Scientist: The target is a STAS/SEC14 domain-containing protein from Pontibacter, with this sequence: MNVYKSVSLEVSTGESHRRLLLRCRAKLNSIEFREGVVEALQHAEAHQIKQWLLDLREIGELDEEEEEWLQRYLFPCLMSKLGTGNYVAMVLSNRCYRNMEEQSGSFGLESYNEMVIIKVFCHLVDAESWLDGKEASQAS

The starting nanobody, numbered sequentially along its chain, is: QLQLVESGGGLVQAGGSMRLSCAASRNVDYAEWGWHRQAPGKQRELVAKIFLSDTTYADSVKGRFTISRDNTKNTVYLQMNSLKVEDTAVYYCAALLYFFLKVYWGQGTQVTVSS

In silico complex, binder last:
Amino acid sequence: MNVYKSVSLEVSTGESHRRLLLRCRAKLNSIEFREGVVEALQHAEAHQIKQWLLDLREIGELDEEEEEWLQRYLFPCLMSKLGTGNYVAMVLSNRCYRNMEEQSGSFGLESYNEMVIIKVFCHLVDAESWLDGKEASQAS
Amino acid sequence: QLQLVESGGGLVQAGGSMRLSCAASRNVDYAEWGWHRQAPGKQRELVAKIFLSDTTYADSVKGRFTISRDNTKNTVYLQMNSLKVEDTAVYYCAALLYFFLKVYWGQGTQVTVSS
Repeated sequence: MNVYKSVSLEVSTGESHRRLLLRCRAKLNSIEFREGVVEALQHAEAHQIKQWLLDLREIGELDEEEEEWLQRYLFPCLMSKLGTGNYVAMVLSNRCYRNMEEQSGSFGLESYNEMVIIKVFCHLVDAESWLDGKEASQAS
Repeated sequence: QLQLVESGGGLVQAGGSMRLSCAASRNVDYAEWGWHRQAPGKQRELVAKIFLSDTTYADSVKGRFTISRDNTKNTVYLQMNSLKVEDTAVYYCAALLYFFLKVYWGQGTQVTVSS
């Protein structure tokens, strides 16, 4: 199901409708990015979707305005609207993944928090497998 | 543009305590923060990290070091108790902005523990 679609950002649900898929393209447009993220968040709240798959392999660079927007708007909204148990799988290009690993070791590759658990991957299938394992864990 | 400035390092006797501070130039409340250290001739290693309210520590510092944050001051702290000579290193603050896919580093502050 398509939730938002533009040239630089596509937001859809997976086949189970329990996962949001965000795919970023090269030359990300900030208006499209913000619109798509807002639509994704509204959809997740309405449907209690707690799994996020962010395909960032083609994202390019975000500028500082978008980083500040995330800090001021997205995170406060996510925390207030979605509660605990949110899982975010981020898929980076192989180069970006290795750069993060080289700069900080495991520091930036996995985070744990009651509200949001974030893990970084360089292959889409590994991110999907990780999220699939969390569905089984959440069900039990 | 995000700048991180460490402070609070210096000389301390073994068994002593010290608190490091890392001030950010702007609000990054939803970043993952980390303290790393690099001893002479060794690779940089993670000491402690905090994301929102959840903390993780290296085994070598568990029970002795505490990471904390003050959101009103855009500052992260590392409280180091029961210091050992092997804790001697340059300590670096780091902040990870997940959606920005970038890690920011401070310049480092020297901690020297004398026996």

Structures and effects on binding are all computed here, not measured.

What does L101Q do in the binder's CDR3?

Colleague: The mutant ranks better and becomes the parent sequence. Leucine rests against target L92, whereas glutamine only grazes L92 and M100. Elsewhere, binder R26 gains a salt bridge to target E68, and binder Y104 a hydrogen bond to target E67. Position 101 apparently does not need a hydrophobic side chain.

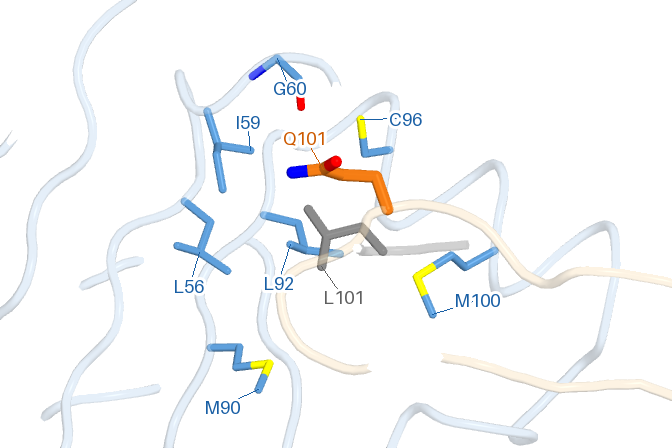
Binder L101Q, with the old side chain gray, the new one orange, and target residues including L92, C96 and M100 blue. Throughout, dashed lines are the polar contacts of just the one model drawn; only those that persist from model to model count as bonds in the text.

Scientist: What about R26T in CDR1 with F51K in CDR2?

Colleague: That ranks far worse, with no reliable placement on the target. In the parent sequence, R26 forms salt bridges with target E64, E67 and E68, while F51 lies against target S111, Y112, V116 and I118. Removing a complementary charge or putting lysine on a partly hydrophobic surface could each be responsible.

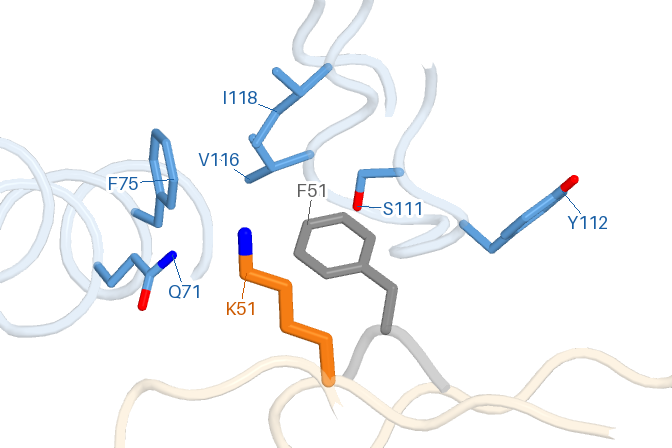
Binder F51K beside target S111, Y112, V116 and I118.

Scientist: How does D54A fare in CDR2?

Colleague: Predicted affinity decreases sharply. Alanine still touches target N113, as aspartate does, although binder R26 loses its packing and salt bridge with target E68. The local contacts do not explain so large a drop.

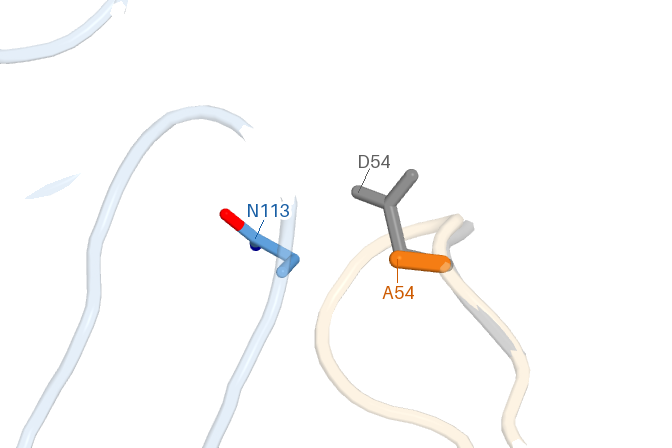
Binder D54A near target N113, with the old binder overlaid on the new pose.

Scientist: And A94Y together with L97Y in CDR3?

Colleague: The modelled interface deteriorates severely, and no convincing pose emerges. Binder A94 normally sits against target F107, and binder L97 against target E67, both on helices. The tyrosine rings may be too bulky there, but their effects cannot be separated.

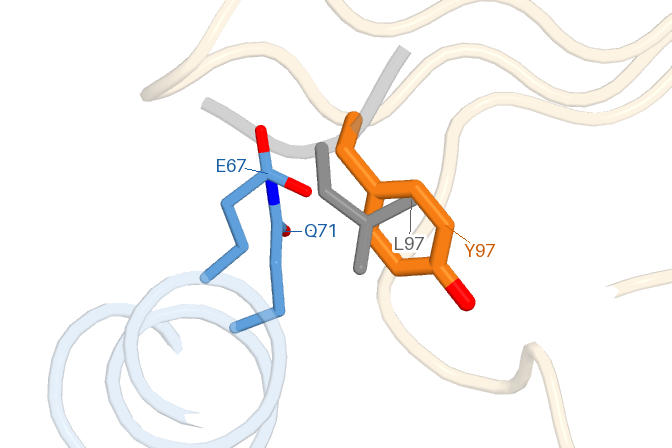
Binder L97Y with target E67 and Q71.

Scientist: What happens with Y30S in CDR1?

Colleague: The modelled interaction gets much weaker, leaving the binder's position uncertain. Y30 packs against target F75, P76 and M79, and makes a backbone hydrogen bond to target Q71. Serine could in principle keep that bond, so the likely loss is the ring covering this hydrophobic helical patch.

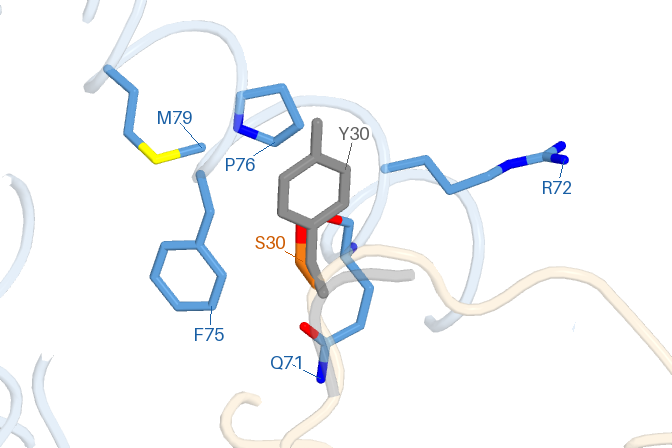
Binder Y30S facing target Q71, F75, P76 and M79.

Scientist: Suppose CDR2 takes both F51Q and D54Y?

Colleague: This mutant ranks far worse. Glutamine trades the phenylalanine's packing on the target strands for hydrogen bonds to target Q71 and N113, and the tyrosine meets target M79 and M115 instead of N113. The binder shifts, gaining a salt bridge from its D29 to target R72 but losing the one from its R26 to target E67. The new contacts seem a poor exchange for the original seating.

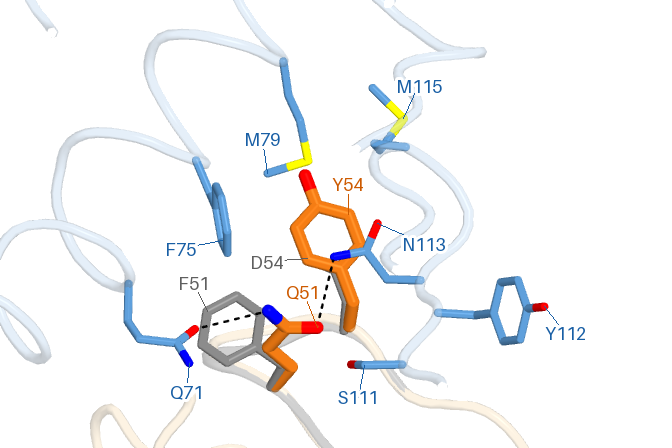
Binder F51Q and D54Y near target Q71, M79, N113 and M115, with the old binder overlaid on the new pose.

Scientist: What do G34S in CDR1 and A95G in CDR3 do together?

Colleague: Predicted affinity decreases greatly, and there is no dependable pose. Binder G34 only brushes target F107, and binder A95 has no consistent target contact, so direct contacts explain little. Adding or removing glycine changes backbone freedom, which might disturb how the loops are supported.

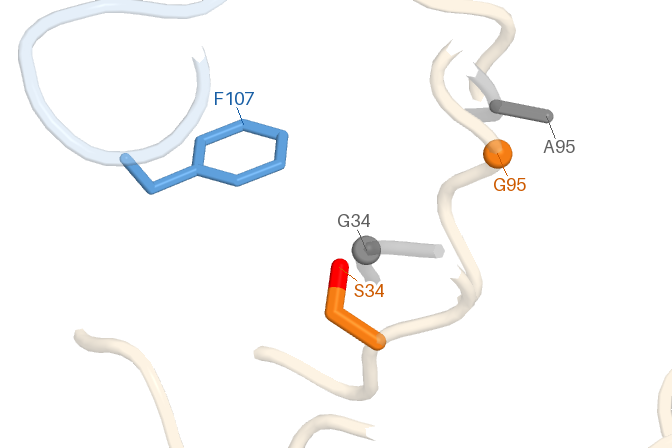
Binder G34S and A95G with target F107.

Scientist: How about L96Y on its own in CDR3?

Colleague: It ranks far worse, and the complex cannot be modelled with confidence. The leucine fits against target F107 and G108. Glycine lets a neighbour come close to the target backbone, and a longer, rigid tyrosine probably cannot fit the same space.

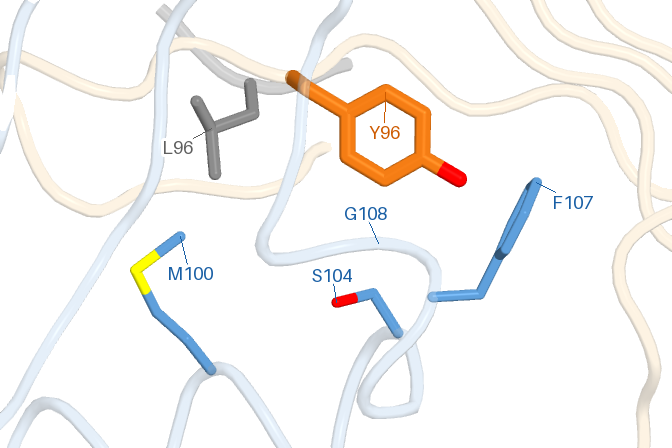
Binder L96Y among target M100, S104, F107 and G108.

Scientist: And if Y30S is paired with V103I in CDR3?

Colleague: The modelled interaction again gets much weaker, without a trustworthy pose. Binder V103 touches target F107 in the parent sequence. Since removing the Y30 ring is so damaging alone, this mutant says little about isoleucine at 103.

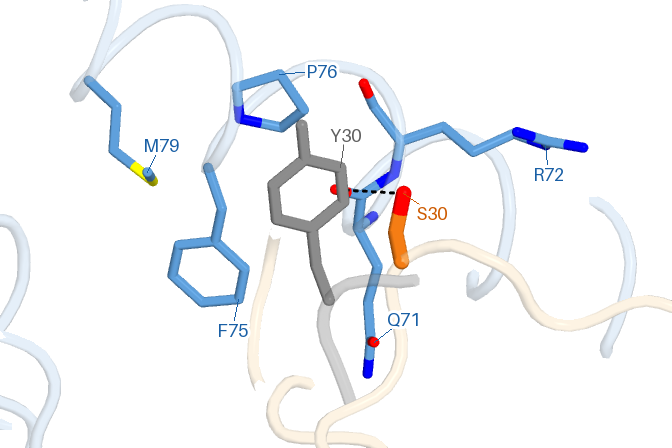
Binder Y30S near target Q71, R72, F75, P76 and M79.

Scientist: What does E32Q do in CDR1?

Colleague: Predicted affinity increases greatly, and E32Q joins L101Q in the parent sequence. Glutamate already contacts target F107 and hydrogen-bonds to target S111. Glutamine keeps both interactions, packs against S111 and adds hydrogen bonds to the target backbone at F107 and E110. Its amide can donate to backbone carbonyls, which a charged carboxylate cannot, and it should cost less to bury. That plausibly explains the gain. Binder S53 also picks up a hydrogen bond to target N113, although target E67 loses its bonds to binder R26 and Y104.

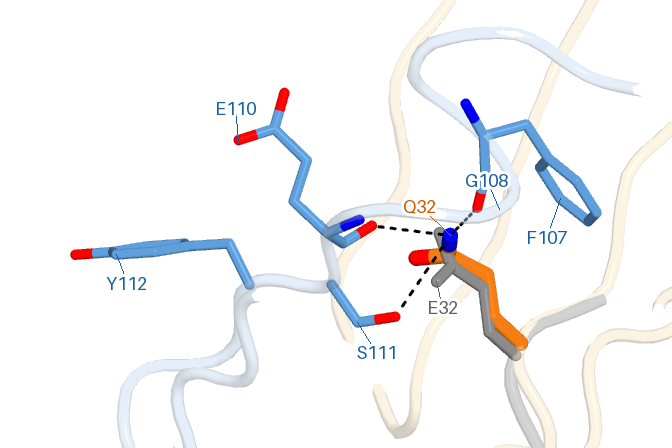
Binder E32Q alongside target F107, E110 and S111.

Scientist: What comes of G34M in CDR1 with F99I in CDR3?

Colleague: The modelled interface deteriorates badly. F99 reaches a hydrophobic cluster of target F33, L54, L62, L70 and L74, of which isoleucine retains only L70. Methionine reaches target S104, while binder Q32 loses its packing on target F107 and S111 and its bond to the target E110 backbone. Both substitutions may contribute.

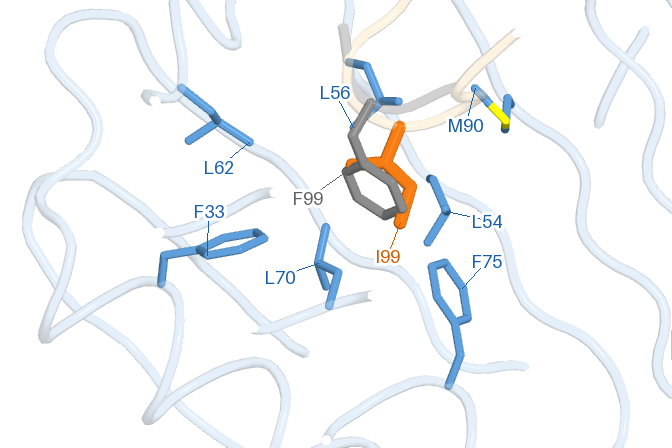
Binder F99I amid target F33, L54, L62 and L70.

Scientist: How does F51W compare with the parent sequence?

Colleague: It ranks worse. Tryptophan keeps the contacts with target S111, Y112, N113 and I118, adds target F75 and V116, and hydrogen-bonds to target Q71. However, binder D29 and Y30 lose their backbone bonds to Q71, as does binder Q1 to target E64. The larger ring may gain its contacts by displacing CDR1.

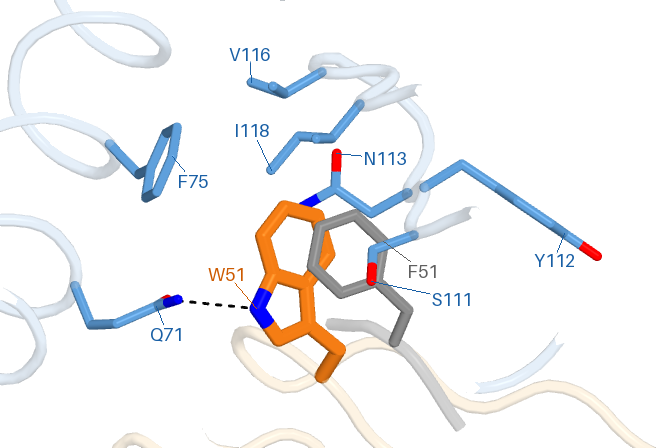
Binder F51W with target Q71, F75, Y112, V116 and I118.

Scientist: And F51N combined with L96I?

Colleague: The modelled interaction gets weaker. Asparagine hydrogen-bonds to target S111, N113 and the Y112 backbone, but gives up the contact with target I118. Isoleucine keeps target G108 and touches M100 in place of F107. Lost hydrophobic packing at either position could account for the result.

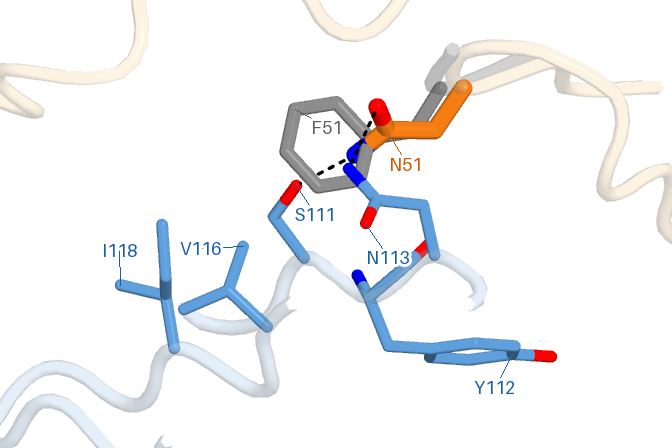
Binder F51N next to target S111, Y112, N113 and I118.

Scientist: What is the effect of L96G?

Colleague: Predicted affinity decreases steeply. Leucine's packing against target F107 and G108 dwindles to a faint touch on F107, and binder F99 loses target F33. Glycine probably leaves a gap and loosens CDR3. Taken with L96Y, this suggests that the position needs a side chain of moderate size.

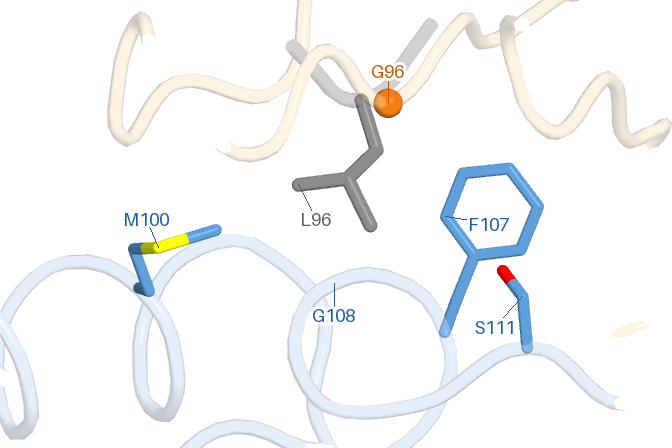
Binder L96G beside target M100, F107 and G108.

Scientist: What about D29E and Y30F in CDR1?

Colleague: The ranking is about the same, so the parent sequence stays. Both positions keep their backbone hydrogen bonds to target Q71. Phenylalanine still meets target F75, but exchanges P76 and M79 for V116 and I118. Set against Y30S, this suggests that the ring matters more than its hydroxyl.

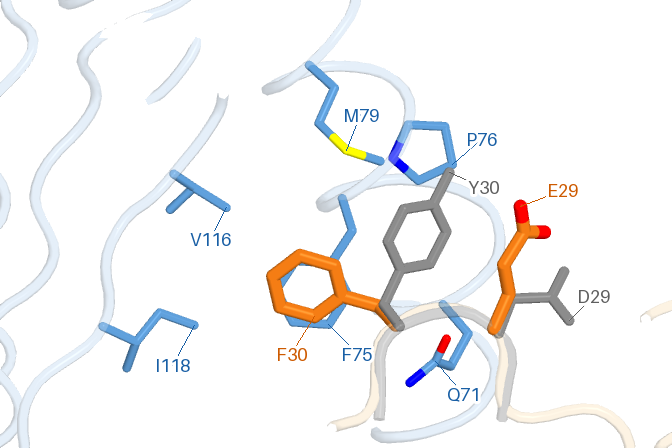
Binder D29E and Y30F with target Q71, F75, P76, M79, V116 and I118.

Scientist: How does F99I behave alone?

Colleague: This mutant ranks worse. Once more, isoleucine touches only target L70, so it seems too short to fill the hydrophobic cluster as phenylalanine does. The decline is smaller than with G34M included, which implies that methionine adds a penalty in that pairing.

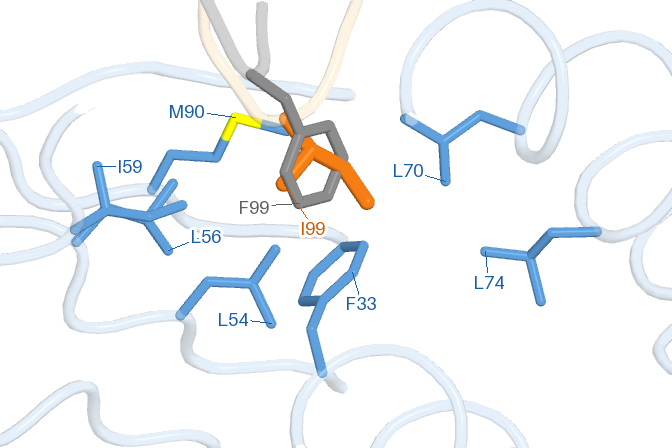
Binder F99I near target F33, L54, L70 and L74.

Scientist: And L96V with F100Q in CDR3?

Colleague: The modelled interface improves, and both substitutions are kept. Valine preserves the packing on target F107 and G108. F100 lies along target L62, D63, E64 and E67, a largely acidic stretch, whereas glutamine contacts only E67. A polar amide may suit those surroundings better than a hydrophobic ring. Binder Y98 also gains a hydrogen bond to the target E110 backbone, though binder F99 loses target F33. Neither substitution appears alone, so neither can take the credit.

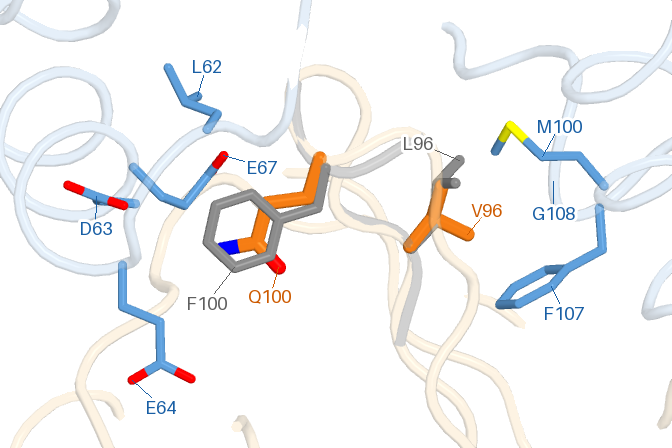
Binder L96V and F100Q with target L62, D63, E64, E67, F107 and G108.

Scientist: Which design ranks best overall?

Colleague: The one carrying E32Q, L96V, F100Q and L101Q. It ranks far better than the start, and its interface is predicted with confidence. Its sequence is: QLQLVESGGGLVQAGGSMRLSCAASRNVDYAQWGWHRQAPGKQRELVAKIFLSDTTYADSVKGRFTISRDNTKNTVYLQMNSLKVEDTAVYYCAAVLYFQQKVYWGQGTQVTVSS

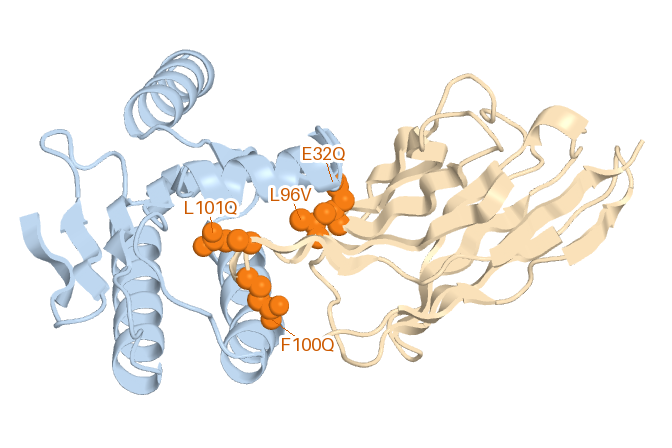
The whole final complex, with the target pale blue, the binder pale orange and the side chains that differ from the start as orange spheres.

Scientist: So what does this target want from a binder?

Colleague: The predictions favor aromatic side chains on its hydrophobic patches. These are a ring at binder position 30 against target F75, phenylalanine at 51 on the target strands around S111 and I118, and phenylalanine at 99 among target L54, L62, L70 and L74. Binder Y98, never varied, adds packing on target M90, I118 and V120.

Around target F107, they favor glutamine at binder position 32, a neutral hydrogen-bond donor for the target backbone, and a moderate aliphatic side chain at 96, leucine or valine. Binder positions 100 and 101 accommodate polar glutamine. The best design also keeps binder R26 opposite the acidic target E64, and binder D54 beside target N113.

They disfavor removing the rings at 30 and 99, tryptophan at 51, alanine at 54, and either tyrosine or glycine at 96. Polar replacements at 51, substitutions at G34 and tyrosines at 94 and 97 also look unpromising, though that evidence comes only from paired substitutions.